# Tuning a minibinder against an anti-sigma factor antagonist

The target is an anti-sigma factor antagonist from Micromonosporaceae, or possibly one domain of it.

Target sequence: MRATITEHRPDVAVLHLRGELDADTSNELRVVLAELLERPVPRIVVDLTELKFCDSIGLSTFIISKEVIVARGGWLSFASADPFLTKLLRTVGLSRYFAIFPEVDDAIAAGQL

Its binding site spans several helices and the adjoining loops, mixing nonpolar residues such as Phe53, Ile57, Ile64, Phe84 and Leu88 with charged ones such as Glu20, Asp24, Glu67 and Lys87. The binder has 63 residues and three helices.

Starting binder: MSRRERLHAMFYAFQTPEGRRERDRYIRAHVDGLGASEETFERAKALVALITRAGFELTREFP

The predicted pose of the binder on its target:
Amino acid sequence: MRATITEHRPDVAVLHLRGELDADTSNELRVVLAELLERPVPRIVVDLTELKFCDSIGLSTFIISKEVIVARGGWLSFASADPFLTKLLRTVGLSRYFAIFPEVDDAIAAGQL
Amino acid sequence: MSRRERLHAMFYAFQTPEGRRERDRYIRAHVDGLGASEETFERAKALVALITRAGFELTREFP
């Protein structure tokens, strides 16, 4: 799994994930997110375009990080989730909780005041 | 193994008592590592459990 960061103005980080997110690879994601969480008011878009697989350990990482970010007045949103993940989160009524958008630019626009 | 079969196996593993304990251990470690609250821990457990159950059912229907 690879994670890269693109900076976007004003003070938005786009976290690009590539490959698979599971118990074996979740530690790398946790480290990158912890680094971003050193920001006073983290504003993060997670780009899922190249993420091929995500299990429940991967989802737990995002849930925990999102709770911490929101407590600091920031936000965490997601872009380009695959059809299965999109349907899953809609089915359980968590689409708004995860703030899922079709593309990165949509997520950035929605996060601006 | 197909992507659907991998997802089904993963969601099924966390429906067992052993799988749930492993999942909760990972959640605990992440919460502690980020210095998050006990409320965050309980909420994360609840949300992951909800998603896992729904994912198990959805993998049986989703082509």

All structures and outcomes here are computed rather than measured, so real binding may differ. Each round makes one swap in the binder and compares it with the reference, the best design so far.

## Helix 1 beside the target's Phe53

Round 1. Binder Arg6 forms a salt bridge with target Glu20 and rests against Phe53. What does R6E do?

Result: The swap is predicted to be neutral. Glu6 keeps neither contact, and binder Leu34 loses target Ala34. Even a charge reversal is tolerated, suggesting that this bridge contributes little.

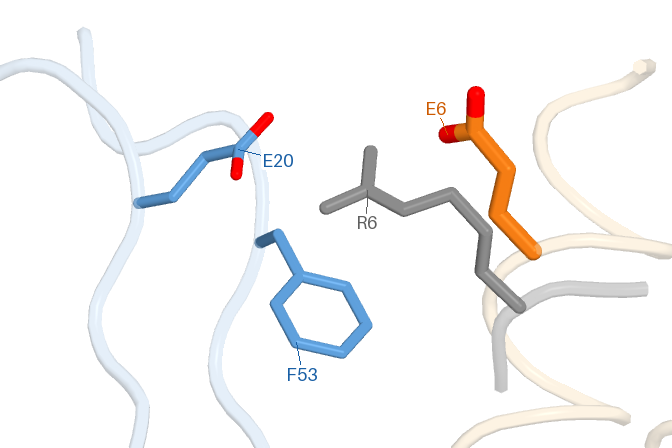
R6E beside target Glu20 and Phe53, with the old side chain gray, the new one orange and target residues blue. These views use one predicted model apiece and draw its polar contacts as dashes; the discussion ignores those that don't recur across predictions.

Round 2. Binder Leu7 lies against target Phe53 and Phe84. How does L7P fare?

Result: The modelled interface holds level. Pro7 has no lasting contact, and binder Arg3 and Arg6 lose their polar links to the target. Proline usually strains a helix, so this end of the binder may carry little load.

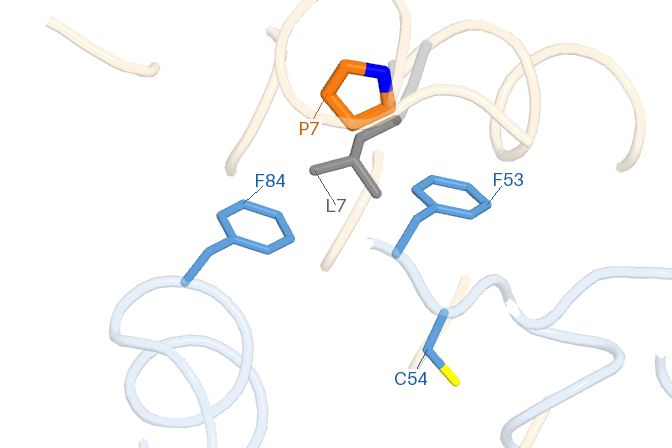
L7P with target Phe53, Cys54 and Phe84.

## Helix 2 and the start of helix 3

Round 3. Binder Glu39 has no regular partner on the target. Does E39A matter?

Result: It is predicted to be neutral. Ala39 also stays clear of the target, so the interface probably has no use for this charge.

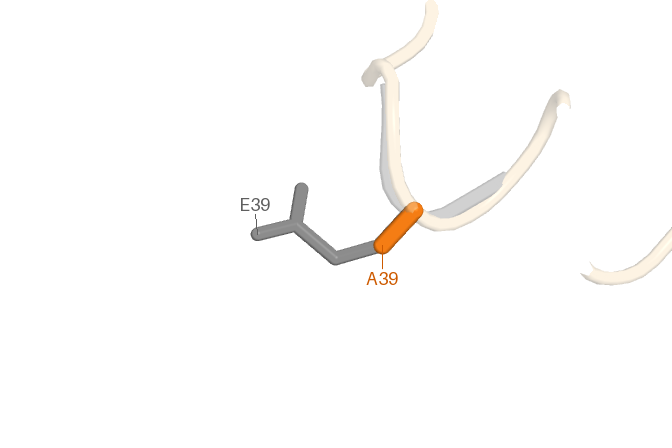
E39A, with no target residue close enough to draw.

Round 4. Binder Arg23 leans on target Ile57. What follows from R23P?

Result: The prediction is essentially unchanged. Pro23 only grazes Ile57, but binder Ile27 now reaches it, perhaps compensating. Helix 1 gains some contacts and loses others.

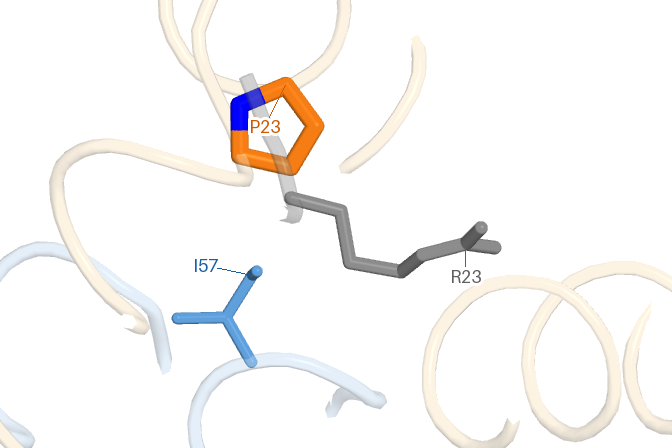
R23P next to target Ile57.

Round 5. Binder Thr40 sits against target Ile64 and Glu67. What is the effect of T40K?

Result: The modelled interface deteriorates. Lys40 touches Glu67 but leaves Ile64. A compact side chain seems to suit this spot better than a long one of complementary charge.

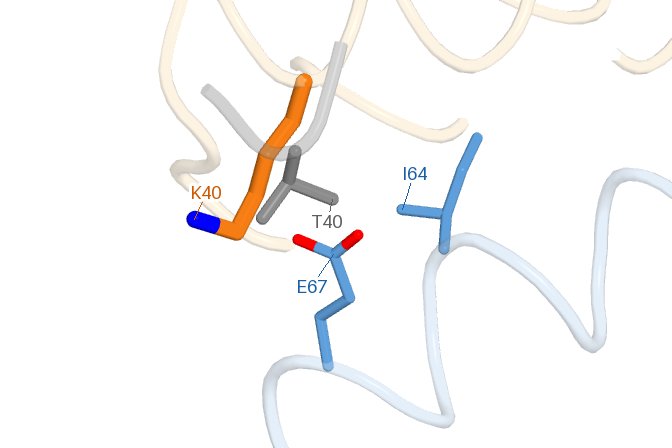
T40K with target Ile64 and Glu67.

## Helix 1 and the far end of helix 3

Round 6. Binder Tyr12 makes no sustained contact with the target. What happens with Y12A?

Result: The swap is predicted to be beneficial and joins the reference. Ala12 makes no contact either, so the contacts do not explain the gain. Alanine's preference for helices is one possible cause.

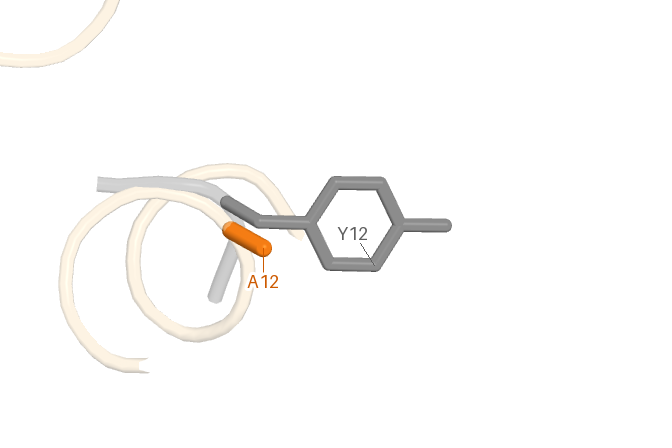
Y12A, with no target residue within drawing range.

Round 7. Binder Leu58 nestles among target Phe84, Lys87 and Leu88. How does L58D compare?

Result: It is predicted to be deleterious. Asp58 forms a salt bridge with Lys87 but gives up Phe84 and Leu88, and binder Thr52 loses its hydrogen bond to target Ser56. An exposed ion pair probably cannot repay the lost nonpolar packing.

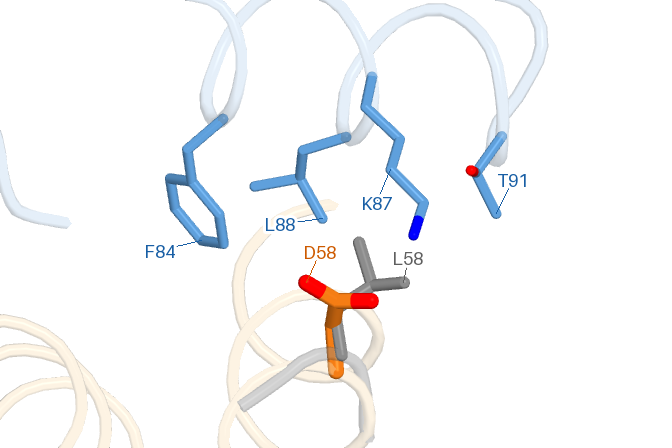
L58D among target Phe84, Lys87, Leu88 and Thr91.

Round 8. Binder Arg3 hydrogen-bonds to the backbone of target Lys52 and pairs with Asp82. What does R3K bring?

Result: The predicted effect is neutral. Lys3 keeps both interactions, so either basic residue appears to serve.

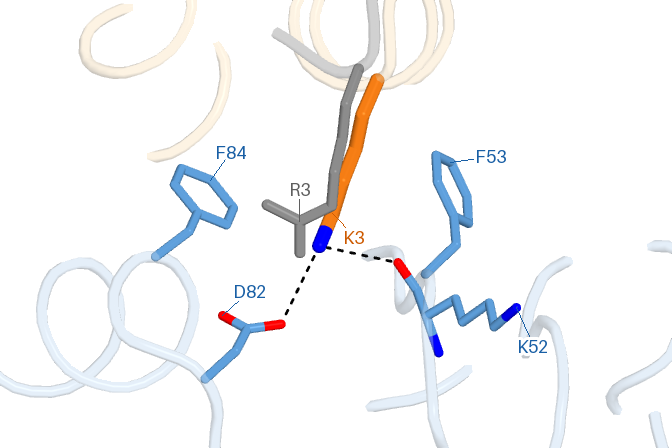
R3K near target Lys52, Phe53, Asp82 and Phe84.

Round 9. Binder Arg6 still meets target Glu20 and Phe53. What about R6F?

Result: The modelled interface is no better or worse. Phe6 retains Phe53 without the salt bridge. Acidic, basic and aromatic residues all perform alike here, which points to a permissive position.

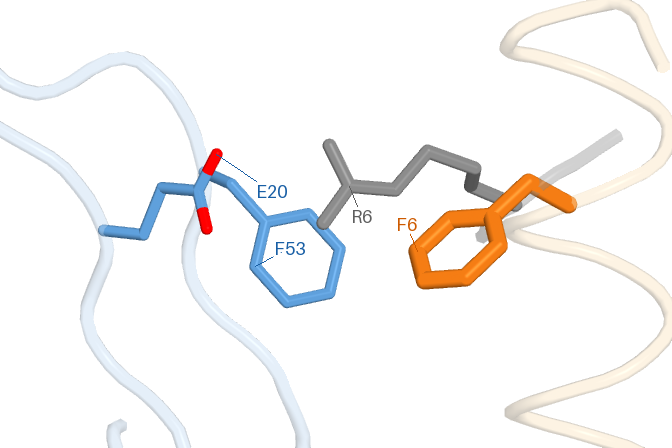
R6F beside target Glu20 and Phe53.

## Around the target's Asp24, Asp82 and Val92

Round 10. Binder Tyr26 touches target Ala23 and Ile57 and hydrogen-bonds to the Ala23 backbone. Where does Y26R lead?

Result: The modelled interface improves, and the reference now carries Y12A and Y26R. Arg26 preserves those contacts and adds a salt bridge with target Asp24. Binder His30 trades target Ile64 for Ser26 and Asn27. Arginine probably succeeds because its stem maintains the packing while its tip reaches the acid.

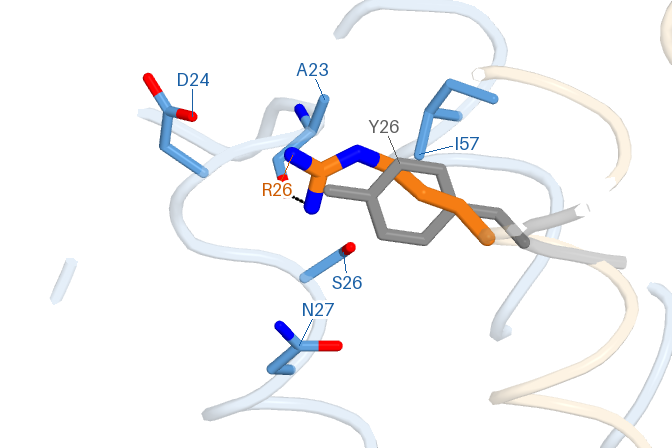
Y26R with target Ala23, Asp24, Ser26, Asn27 and Ile57.

Round 11. Binder Arg3 still engages target Lys52 and Asp82. How does R3K behave in this reference?

Result: Again it is predicted to be neutral. Lys3 reproduces the backbone hydrogen bond and the salt bridge.

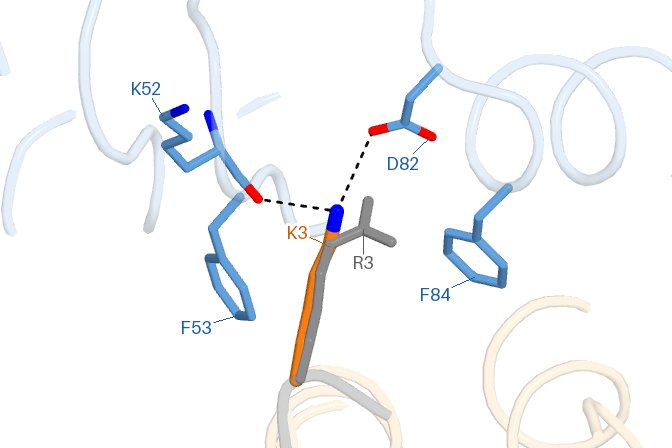
R3K with target Lys52, Phe53, Asp82 and Phe84.

Round 12. Binder Leu50 rests on target Val92. Does L50I make a difference?

Result: No real change is predicted. Ile50 also meets Val92, so the branching of the side chain seems unimportant.

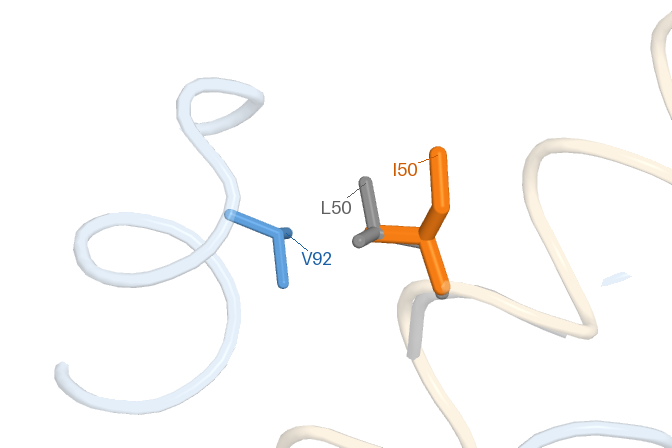
L50I against target Val92.

## Helix 3 along the target's Ile64 and Leu88

Round 13. Binder Thr40 contacts target Ile64 and Glu67, here with a hydrogen bond to the latter. How does T40R turn out?

Result: The modelled interface deteriorates sharply. Arg40 makes a salt bridge with Glu67 but loses Ile64, and binder His30 parts from target Ser26 and Asn27. Like lysine, arginine may be too long to fit where the helices meet.

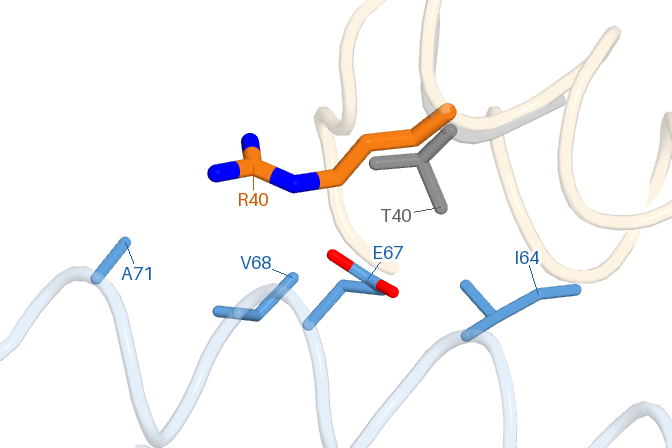
T40R near target Ile64, Glu67, Val68 and Ala71.

Round 14. Binder Gly55 just brushes target Leu88. What comes of G55M?

Result: The swap is predicted to be beneficial and is added to the reference. Met55 reaches target Asp55, Ser56, Phe84 and Leu88. Elsewhere, binder Arg3 and Arg6 gain contacts while a few others lapse. The flexible, nonpolar side chain likely fills space that glycine leaves empty, and may also steady the helix.

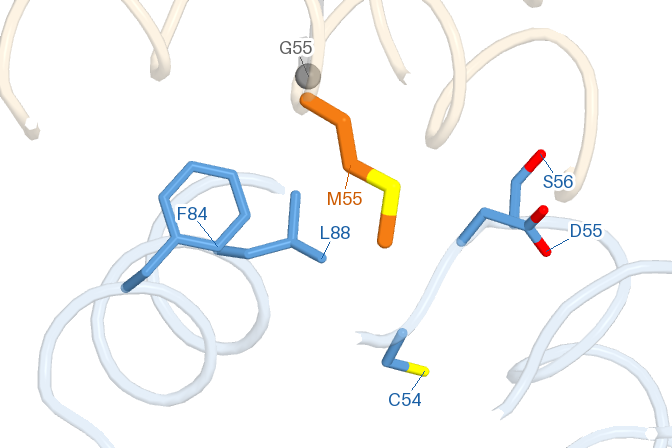
G55M among target Cys54, Asp55, Ser56, Phe84 and Leu88.

## The end of helix 2

Round 15. Binder Leu34 sits among target Arg30, Leu33, Ala34, Leu37 and Ile64. What does L34F do there?

Result: It is predicted to be neutral. Phe34 keeps these neighbors and adds target Thr61 and Ser65, while binder Ile51 loses target Leu59. The pocket apparently accepts a ring without rewarding it.

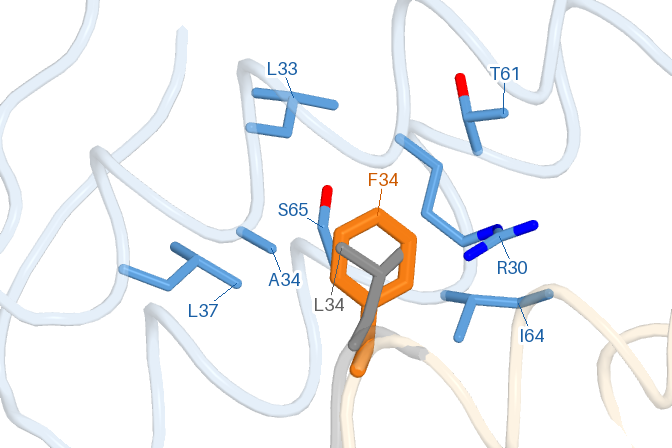
L34F with target Arg30, Leu33, Ala34, Leu37, Thr61, Ile64 and Ser65.

Round 16. Binder Leu34 remains in that same pocket. How does L34Q fare?

Result: The swap is predicted to be strongly deleterious. Gln34 retains only target Ile64. Glutamine is close to leucine in size, so its polar amide is the likely misfit on this largely nonpolar surface.

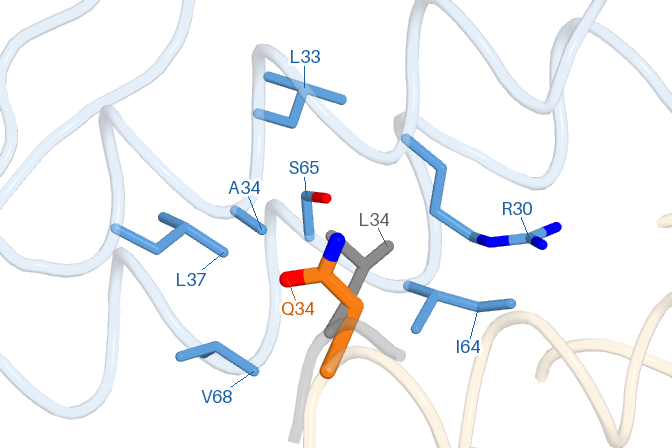
L34Q with target Arg30, Leu33, Ala34, Leu37, Ile64, Ser65 and Val68.

## Helix 3 facing the target's Glu67 and Val92

Round 17. Binder Arg43 forms a salt bridge with target Glu67. What does R43K change?

Result: The modelled interface stays about even. Lys43 keeps the bridge and lies against Glu67, suggesting that the two bases are interchangeable here.

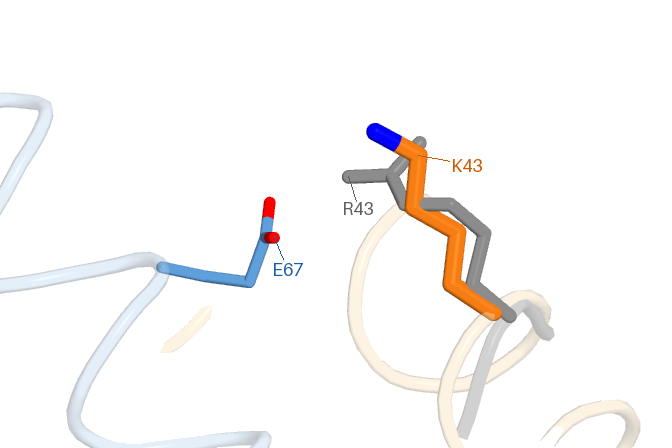
R43K facing target Glu67.

Round 18. Binder Leu50 still touches target Val92. What is the effect of L50V?

Result: The prediction is neutral. Val50 is shorter yet still reaches Val92, so a modest aliphatic side chain appears sufficient.

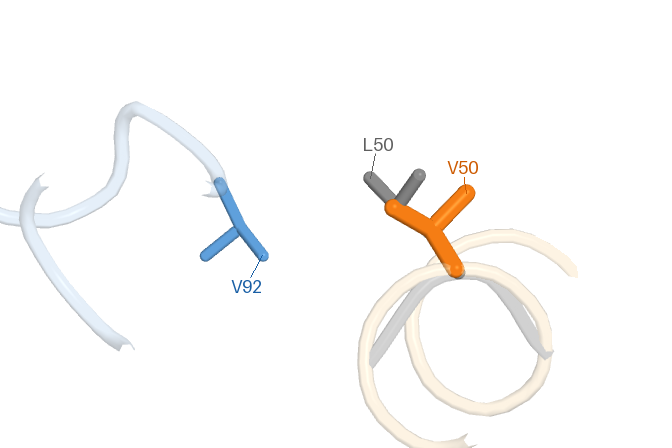
L50V against target Val92.

## The whole interface

The best design combines Y12A, Y26R and G55M. It is predicted to be far better than the start, and its interface is modelled with confidence.

Final binder: MSRRERLHAMFAAFQTPEGRRERDRRIRAHVDGLGASEETFERAKALVALITRAMFELTREFP

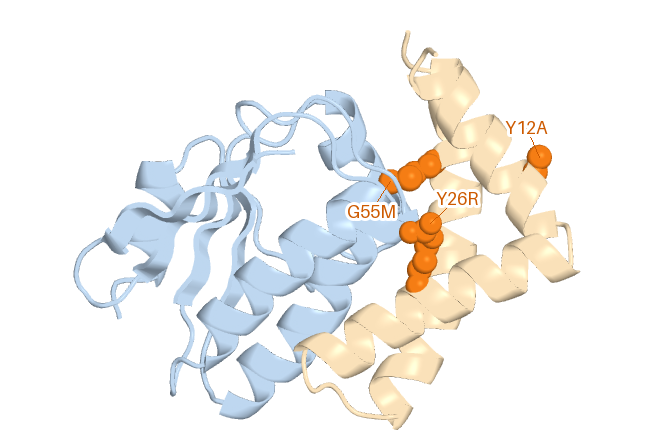
The final complex, with the target pale blue, the binder pale orange and the side chains that differ from the start as orange spheres.

## What this target wants

The predictions favor nonpolar side chains at binder positions 34, 55 and 58. Leucine or phenylalanine at 34 fits beside target Leu33, Leu37 and Ile64, while methionine at 55 and leucine at 58 cover target Phe84 and Leu88. At binder position 40, compact threonine is preferred against target Ile64 and Glu67. Arginine at binder position 26 is favored, probably because it reaches target Asp24 without sacrificing packing. Away from the interface, alanine is preferred to tyrosine at 12.

Other binder positions look more forgiving: arginine or lysine at 3 and 43, leucine, isoleucine or valine at 50, and the alternatives tried at 6, 7, 23 and 39.

The predictions disfavor glutamine at binder position 34, aspartate at 58 and long basic residues at 40. On this target, a new salt bridge appears worthwhile only when the nonpolar contacts around it survive.